Researcher: A tryptophan in a surface loop marks this site, between a stretch rich in arginine and a pair of cysteines. The target is a DUF192 domain-containing protein from Gammaproteobacteria, possibly just one domain of it.

Target sequence: MKKPSQISAHKSLKFFLISSLFFPATAFTEPKIINLKSILPNIEVADNFSSRRRGLMFRSSLQPNTGMLFVWEDYTPRCMWMKNTKIPLSIAFMSKEKEILEIYDMVPMSEASTCSKNKSAFALEVNKGWFKEHNISIGHIIDF

Starting minibinder, 82 residues: MKLRKIILPVSDDIELEVYVDEDDEENVKKLEKARKQKMGAQLEEFKKEFGDFGDKVVEMVKNPEYDGVESNLLKVKIKYKK

The two are predicted to dock like this:
């Protein structure tokens, strides 16, 4: 009769494995920061009610790598529309920290509102598909 | 441009401060139509007159985390009272 109780050591090992299963495996990485001027050199700024109301209305086209940056001094949800706006556009709504929170494509000439779900301090309008072309997505920070 | 402030006291607890281009005759008229309603009907008239933006304002009024919203036409501040 030899070595009967080797099985007891296994329970201690399972205890350590259970502990390691609850360890958070989160990777801490810096958020991706986009230098806007390097990829969008021609930026028009709309920083008052009049310029934001007009936006890109009545334009026949928007040159490649040209966009409009909407700037607010308050921090609320925003509703944008495409009335009188012939250019197919994408819009990104950004936090106070210039993080992209939401991206939408907008239909030319539509009077339907595109409203942010989040509060937004900035918005960027570009030609439709520009964000995808430049691998820009939600969570990126736009340096401008 | 000059912004006109129009006050809509939509309930005992809630007032909308609406800023509109004073020369925007159509939207000033819509806001005055809503303002002329009795208190319990002002928000419904605003919703009717302003479409999708009106719907957003109604949603915001139900959520005190928000104190305003801006569209291409109007700026709205939401004042919550006791």
């Amino acid at each position: 009769m030899k070595k009967p109780s080797q099985i007891s050591a296994h329970k201690s090992l399972k205890f350590f494995l259970i502990s390691s299963l609850f360890f958070p495996a989160t990777a801490f990485t810096e958020p991706k920061i986009i230098n806007l001027k390097s990829i969008l050199p021609n930026i028009e700024v709309a920083d008052n009610f009049s310029s934001r109301r007009r936006g890109l209305m009545f334009r026949s086209s928007l040159q490649p790598n040209t966009g409009m940056l909407f700037v607010w001094e308050d921090y609320t949800p925003r509703c944008m529309w495409m009335k009188n706006t012939k250019i197919p556009l994408s819009i990104a709504f950004m936090s106070k920290e210039k993080e992209i929170l939401e991206i939408y494509d907008m239909v030319p000439m539509s009077e339907a509102s595109t409203c942010s779900k989040n509060k937004s301090a900035f918005a960027l309008e570009v030609n439709k598909g520009w964000f995808k072309e430049h691998n820009i997505s939600i969570g990126h920070i736009i340096d401008f | 441009m000059k912004l006109r402030k129009i006050i809509l006291p939509v309930s005992d607890d809630i007032e909308l401060e609406v800023y509109v281009d004073e020369d925007d005759e159509e939207n000033v008229k819509k806001l005055e139509k809503a303002r002329k309603q009795k208190m319990g009907a002002q928000l419904e008239e605003f919703k009717k007159e302003f479409g999708d933006f009106g719907d957003k304002v109604v949603e915001m009024v139900k959520n005190p985390e928000y104190d305003g919203v801006e569209s291409n036409l109007l700026k709205v501040k939401i004042k919550y009272k006791k």

How do they fit together?

Modeller: Every structure and binding verdict here comes from computation, with no measurements behind it. The binder's third strand runs along the target loop from P77 to W81, while its third helix lies against target C79 and the segment from S113 to S116. Binder M1 and L3 rest on target F49, and binder D21 and D24 pair with target R53. Each round is compared with the reference, the best design up to that point.

Researcher: What happens with F53→L in the binder's third helix, together with G68→N in its third strand?

Modeller: The pair is predicted to impair binding severely. Binder F53 had covered target C79, and G68 had grazed target T76 and P77, but the variant has no reliable placement. Leucine offers less surface and asparagine adds bulk, so either could be responsible.

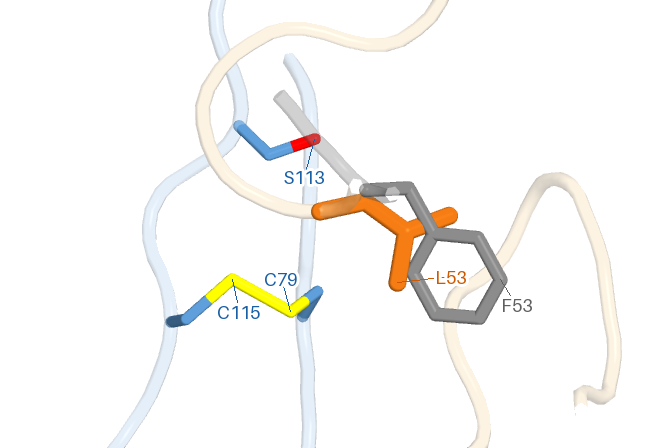
F53→L near target C79, S113 and C115, with the old side chain gray, the new one orange and target residues blue. Each close-up shows one of several predicted models, with close polar atoms joined by dashes; a bond that most other predictions lack is treated as absent in the text.

Researcher: And D21→E in the second strand, with S71→E in the third?

Modeller: This variant is far inferior by the score and finds no dependable pose. In the reference, binder D21 forms a salt bridge with target R53, and S71 sits against target C79. A long, charged glutamate may fit poorly beside that cysteine, though the substitutions cannot be separated.

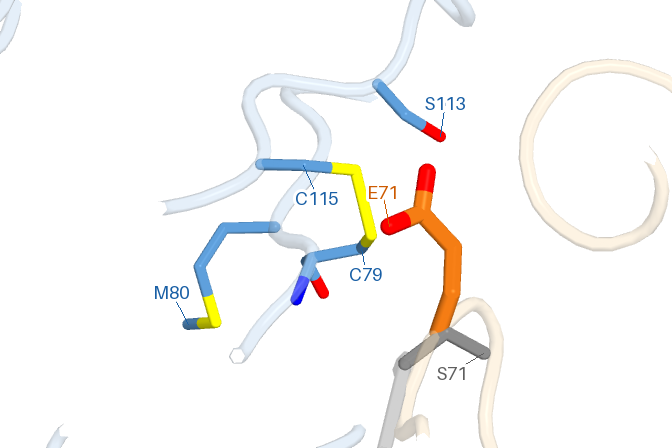
S71→E laid onto the earlier pose, beside target C79, M80, S113 and C115.

Researcher: What about E70→R, also in the third strand?

Modeller: It is predicted to destabilize the complex greatly, leaving no credible arrangement. Binder E70 makes salt bridges with target R52 and R78, hydrogen-bonds to W72, touches F49 and pairs its backbone with P77 and C79. Although target D74 is close, reversing the charge probably turns attraction to the arginines into repulsion.

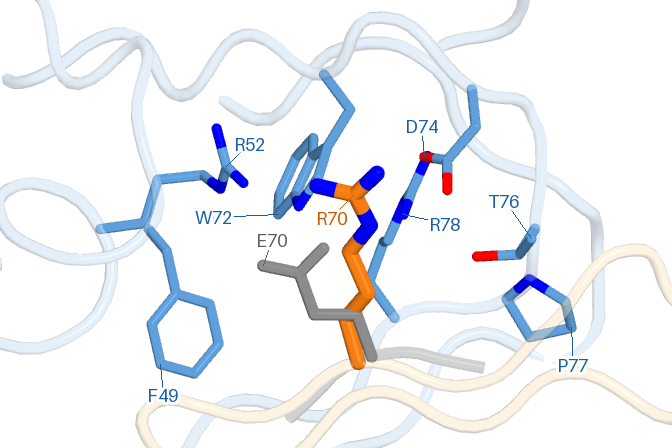
E70→R laid onto the earlier pose, among target F49, R52, W72, D74 and R78.

Researcher: How does L74→I fare in the fourth strand?

Modeller: It is expected to reduce affinity. Both side chains only brush target F49, so the contacts offer no explanation. Isoleucine branches closer to the backbone and might alter the binder's own packing.

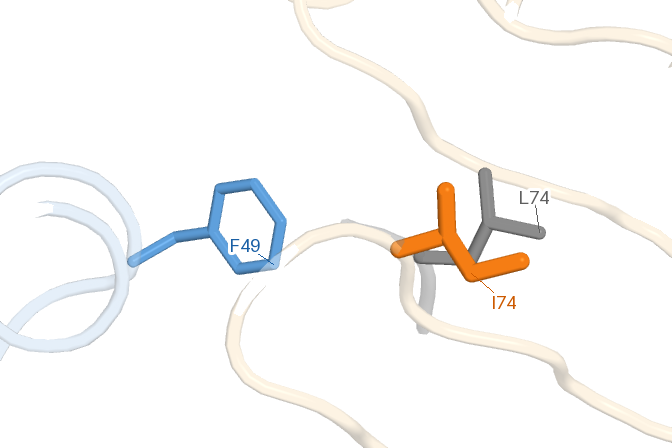
L74→I beside target F49.

Researcher: Suppose L74→I comes with D67→E, in the loop before the third strand?

Modeller: The predicted loss of binding is then large. Binder D67 had only skimmed target T76, as L74 had F49, yet the pose becomes uncertain. Since L74→I alone costs less, the longer acid seems to add harm, at least in this combination.

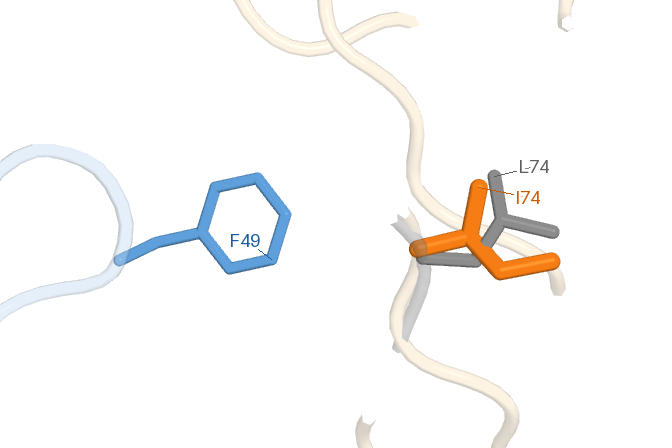
L74→I, from the paired substitution, near target F49.

Researcher: What does L73→N do in the loop after the third strand?

Modeller: It is predicted to improve binding, and this becomes the reference. Asparagine lies against target W81 just as leucine did. The contacts do not account for the gain, though a polar residue may suit this turn better.

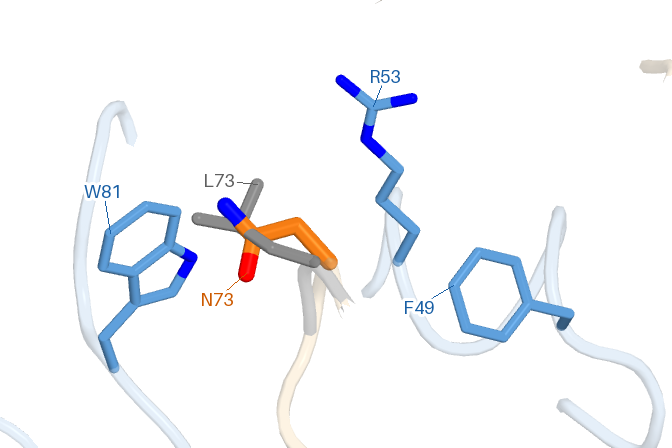
L73→N with target F49, R53 and W81.

Researcher: With N73 in place, what about G68→A?

Modeller: By the score, it is inferior. Alanine still grazes target T76 and P77, but binder K56 leaves target C115, M60 leaves P77, and E65 loses its backbone hydrogen bond to K119. Even a methyl group appears to shift the neighbouring helix and loop, perhaps because glycine's small size or backbone freedom matters here.

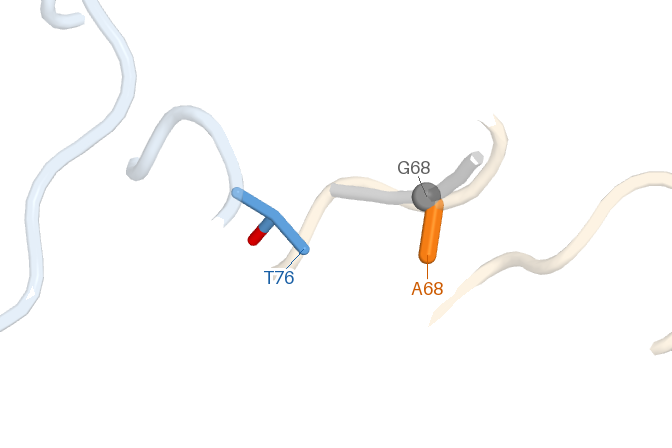
G68→A next to target T76.

Researcher: And D52→G in the third helix?

Modeller: Affinity is expected to fall sharply. Binder D52 had rested on target S113 and hydrogen-bonded to its backbone, whereas glycine scarcely reaches S113 and C115. Binder Y66 gains a bond to the backbone of target K117, but M60 and E65 lose their hold on P77 and K119. The aspartate probably helps position this helix.

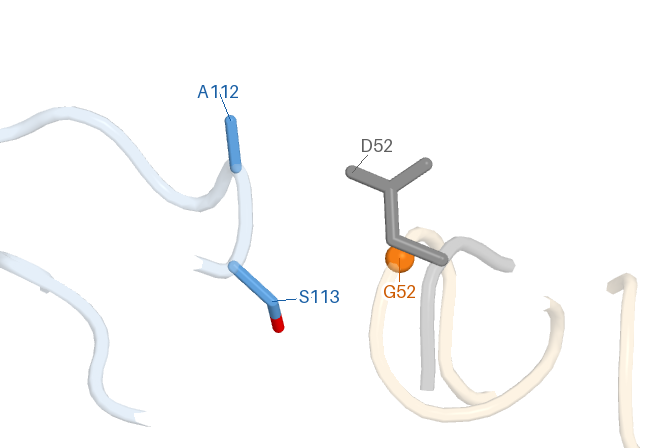
D52→G beside target A112 and S113.

Researcher: What if the charge stays, with D52→E?

Modeller: That too is predicted to impair binding greatly. Glutamate touches target S113 without making the backbone hydrogen bond, and binder M60 again leaves target P77. Both substitutions lose that bond, suggesting that aspartate's exact reach matters more than charge alone.

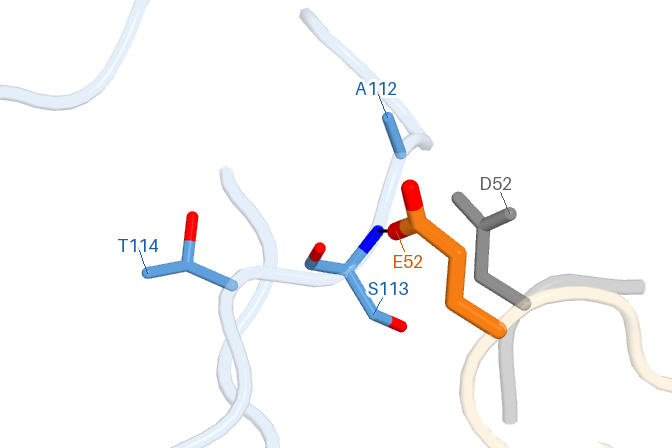
D52→E near target A112, S113 and T114.

Researcher: What comes of D21→N together with K56→Q in the third helix?

Modeller: The complex is predicted to be strongly destabilized, with no trustworthy pose. Asparagine gives up the charge that paired with target R53. Glutamine shortens and neutralizes a lysine that lay across target P77, C79 and C115 and bonded to the backbone of S116. This round cannot divide the blame.

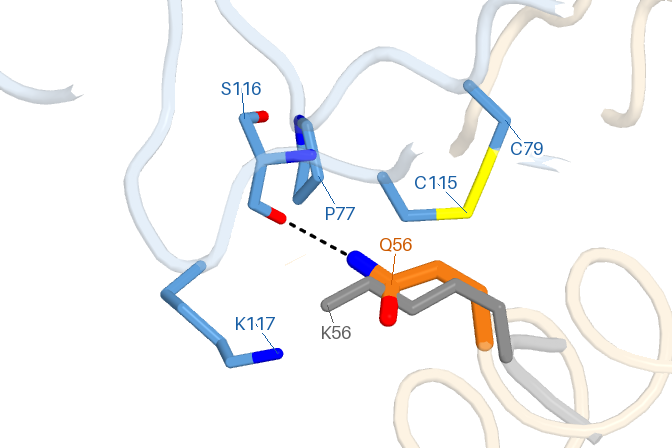
K56→Q with target P77, C79, C115, S116 and K117.

Researcher: How about N72→Y, just after the third strand?

Modeller: Tyrosine is much inferior by the score. Binder N72 had hydrogen-bonded to the backbones of target R52 and W81 while touching M80 and W81. Tyrosine keeps the backbone pairing with C79 and contacts R53, M57 and W81, but loses those side-chain bonds. Binder K56 and M60 also slip from target C115 and P77, although Y66 gains a bond to K117. Aromatic bulk seems a poor substitute for an amide that can both donate and accept hydrogen bonds.

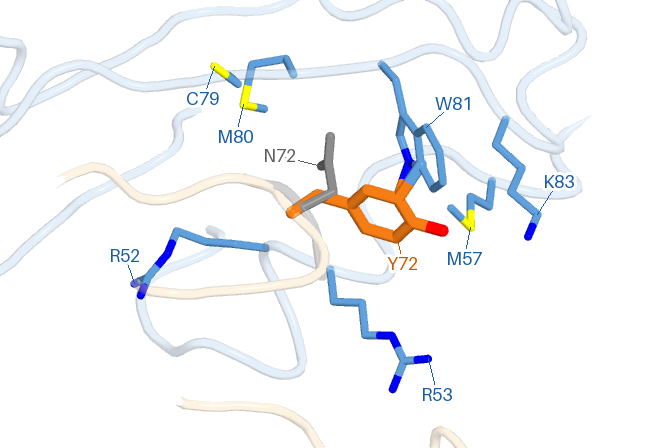
N72→Y among target R52, R53, M57, C79, M80 and W81.

Researcher: What is the effect of Y80→R in the fourth strand?

Modeller: It is expected to enhance affinity, so R80 joins N73 in the reference. Neither residue keeps a steady contact with the target. Any benefit is presumably indirect, through the binder's fold or overall charge.

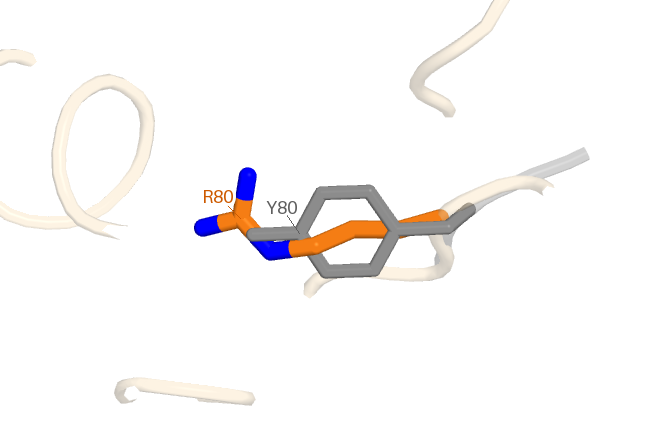
Y80→R, with no target residue close enough to draw.

Researcher: And G68→Q on that background?

Modeller: Predicted binding is heavily impaired. Glutamine hydrogen-bonds to target D74 and rests on T76, while binder E70 and S71 gain contact with target F49 and C79. However, binder D52, M60 and E65 lose their links to target S113, P77 and K119. As with alanine, a side chain here seems to unsettle the surrounding interface.

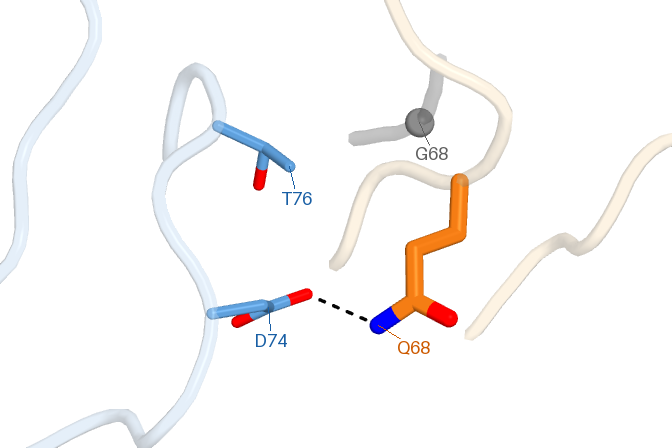
G68→Q beside target D74 and T76.

Researcher: What about D21→A with E26→Q in the first helix?

Modeller: Together they are superior by the score, and both enter the reference. Alanine only skims target F49 and R53, but binder D23 takes up a salt bridge to R53, while D24 packs less closely against it. Binder S71 gains contact with target C79, and Q26 drops a faint contact with target K83. The D21 salt bridge therefore looks replaceable, though neither substitution can claim the gain alone.

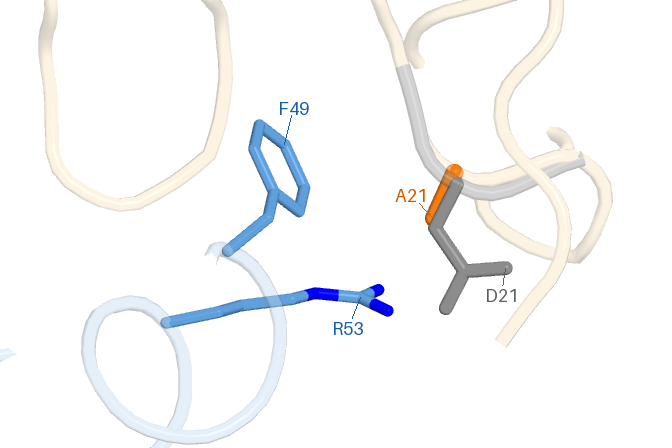
D21→A near target F49 and R53.

Researcher: How does K56→E compare?

Modeller: It is expected to reduce affinity substantially. Glutamate still touches target C79 and C115, but loses P77 and the hydrogen bond to the S116 backbone. Binder D52 also comes away from target S113. Lysine's long chain and hydrogen-donating tip probably suit this surface, and a glutamate cannot donate that bond.

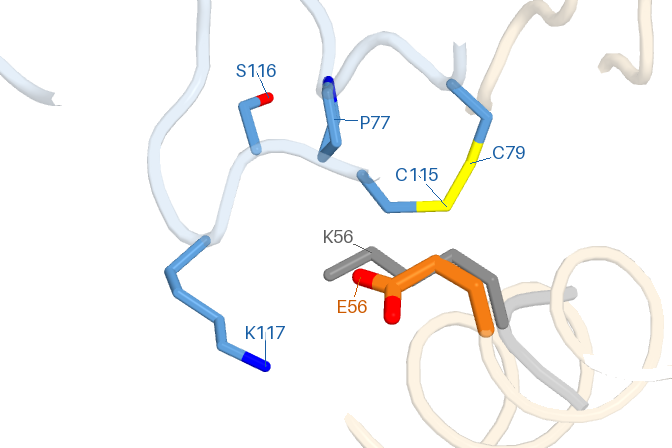
K56→E with target P77, C79, C115, S116 and K117.

Researcher: And N72→Q?

Modeller: Predicted binding is essentially unchanged, and the reference keeps asparagine. Glutamine preserves the bonds to the backbones of target R52, C79 and W81, along with the contact with M80 and W81, though binder S71 loses touch with C79. Set beside tyrosine, this suggests that the amide matters and a little extra length is tolerated.

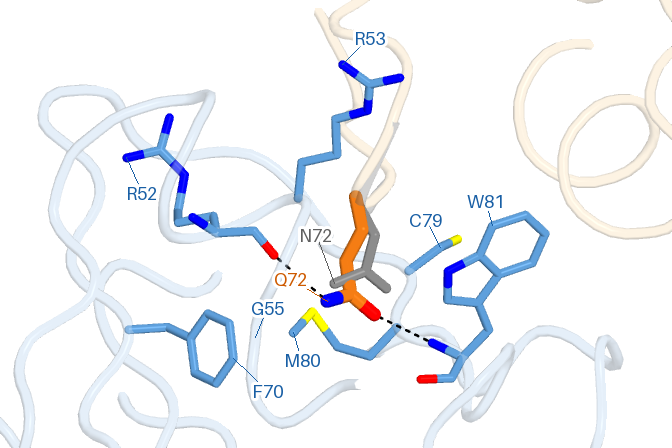
N72→Q among target R52, R53, C79, M80 and W81.

Researcher: What happens with Y19→D in the second strand and S71→G?

Modeller: The combination is predicted to destabilize the complex. Binder position 19 grazes target F49 either way, while glycine loses most of serine's contact with C79. Binder N73 gains contact with target R53, but E70 loses its salt bridge to R78, and N72 its bonds to R52 and C79. Glycine may loosen the strand, or the aspartate may disturb the fold.

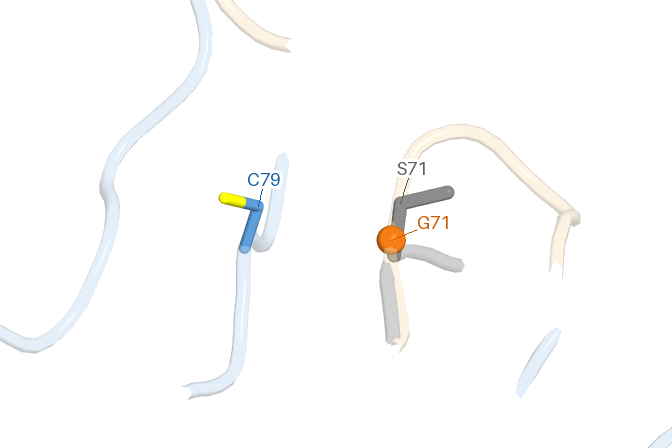
S71→G beside target C79.

Researcher: Which design comes out best overall?

Modeller: The one carrying D21→A, E26→Q, L73→N and Y80→R. It is far superior to the start by the score, and its interface is predicted with confidence.

Final sequence: MKLRKIILPVSDDIELEVYVAEDDEQNVKKLEKARKQKMGAQLEEFKKEFGDFGDKVVEMVKNPEYDGVESNNLKVKIKRKK

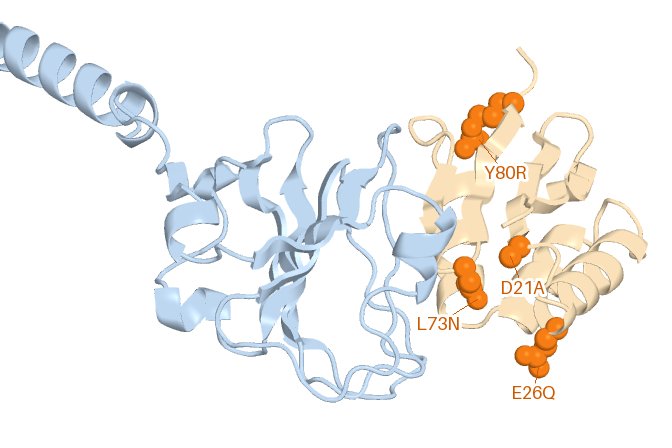
The final complex, with the target pale blue, the binder pale orange and the side chains that differ from the start as orange spheres.

Researcher: So what does this target want from a binder?

Modeller: The predictions favor a strand paired with the backbone of target P77 and C79. It should carry an acid at binder position 70 for target R52 and R78, and an amide at 72 for the backbones of R52 and W81. They favor glycine at 68, asparagine over leucine at 73 and leucine over isoleucine at 74. On the binder's helix, they favor aspartate at 52 for target S113 and lysine at 56 for C115 and S116.

The best model also keeps nonpolar cover from binder M1 and L3 on target F49, F53 on C79, and M60 on P77, with binder D23 and D24 meeting target R53. Those roles, like that of binder S71, are not tested singly.

The changes to avoid are charge reversal at binder 56 or 70, tyrosine at 72, a longer or missing side chain at 52, and added bulk at 68. New local contacts are not predicted to pay off when the third helix loses its own.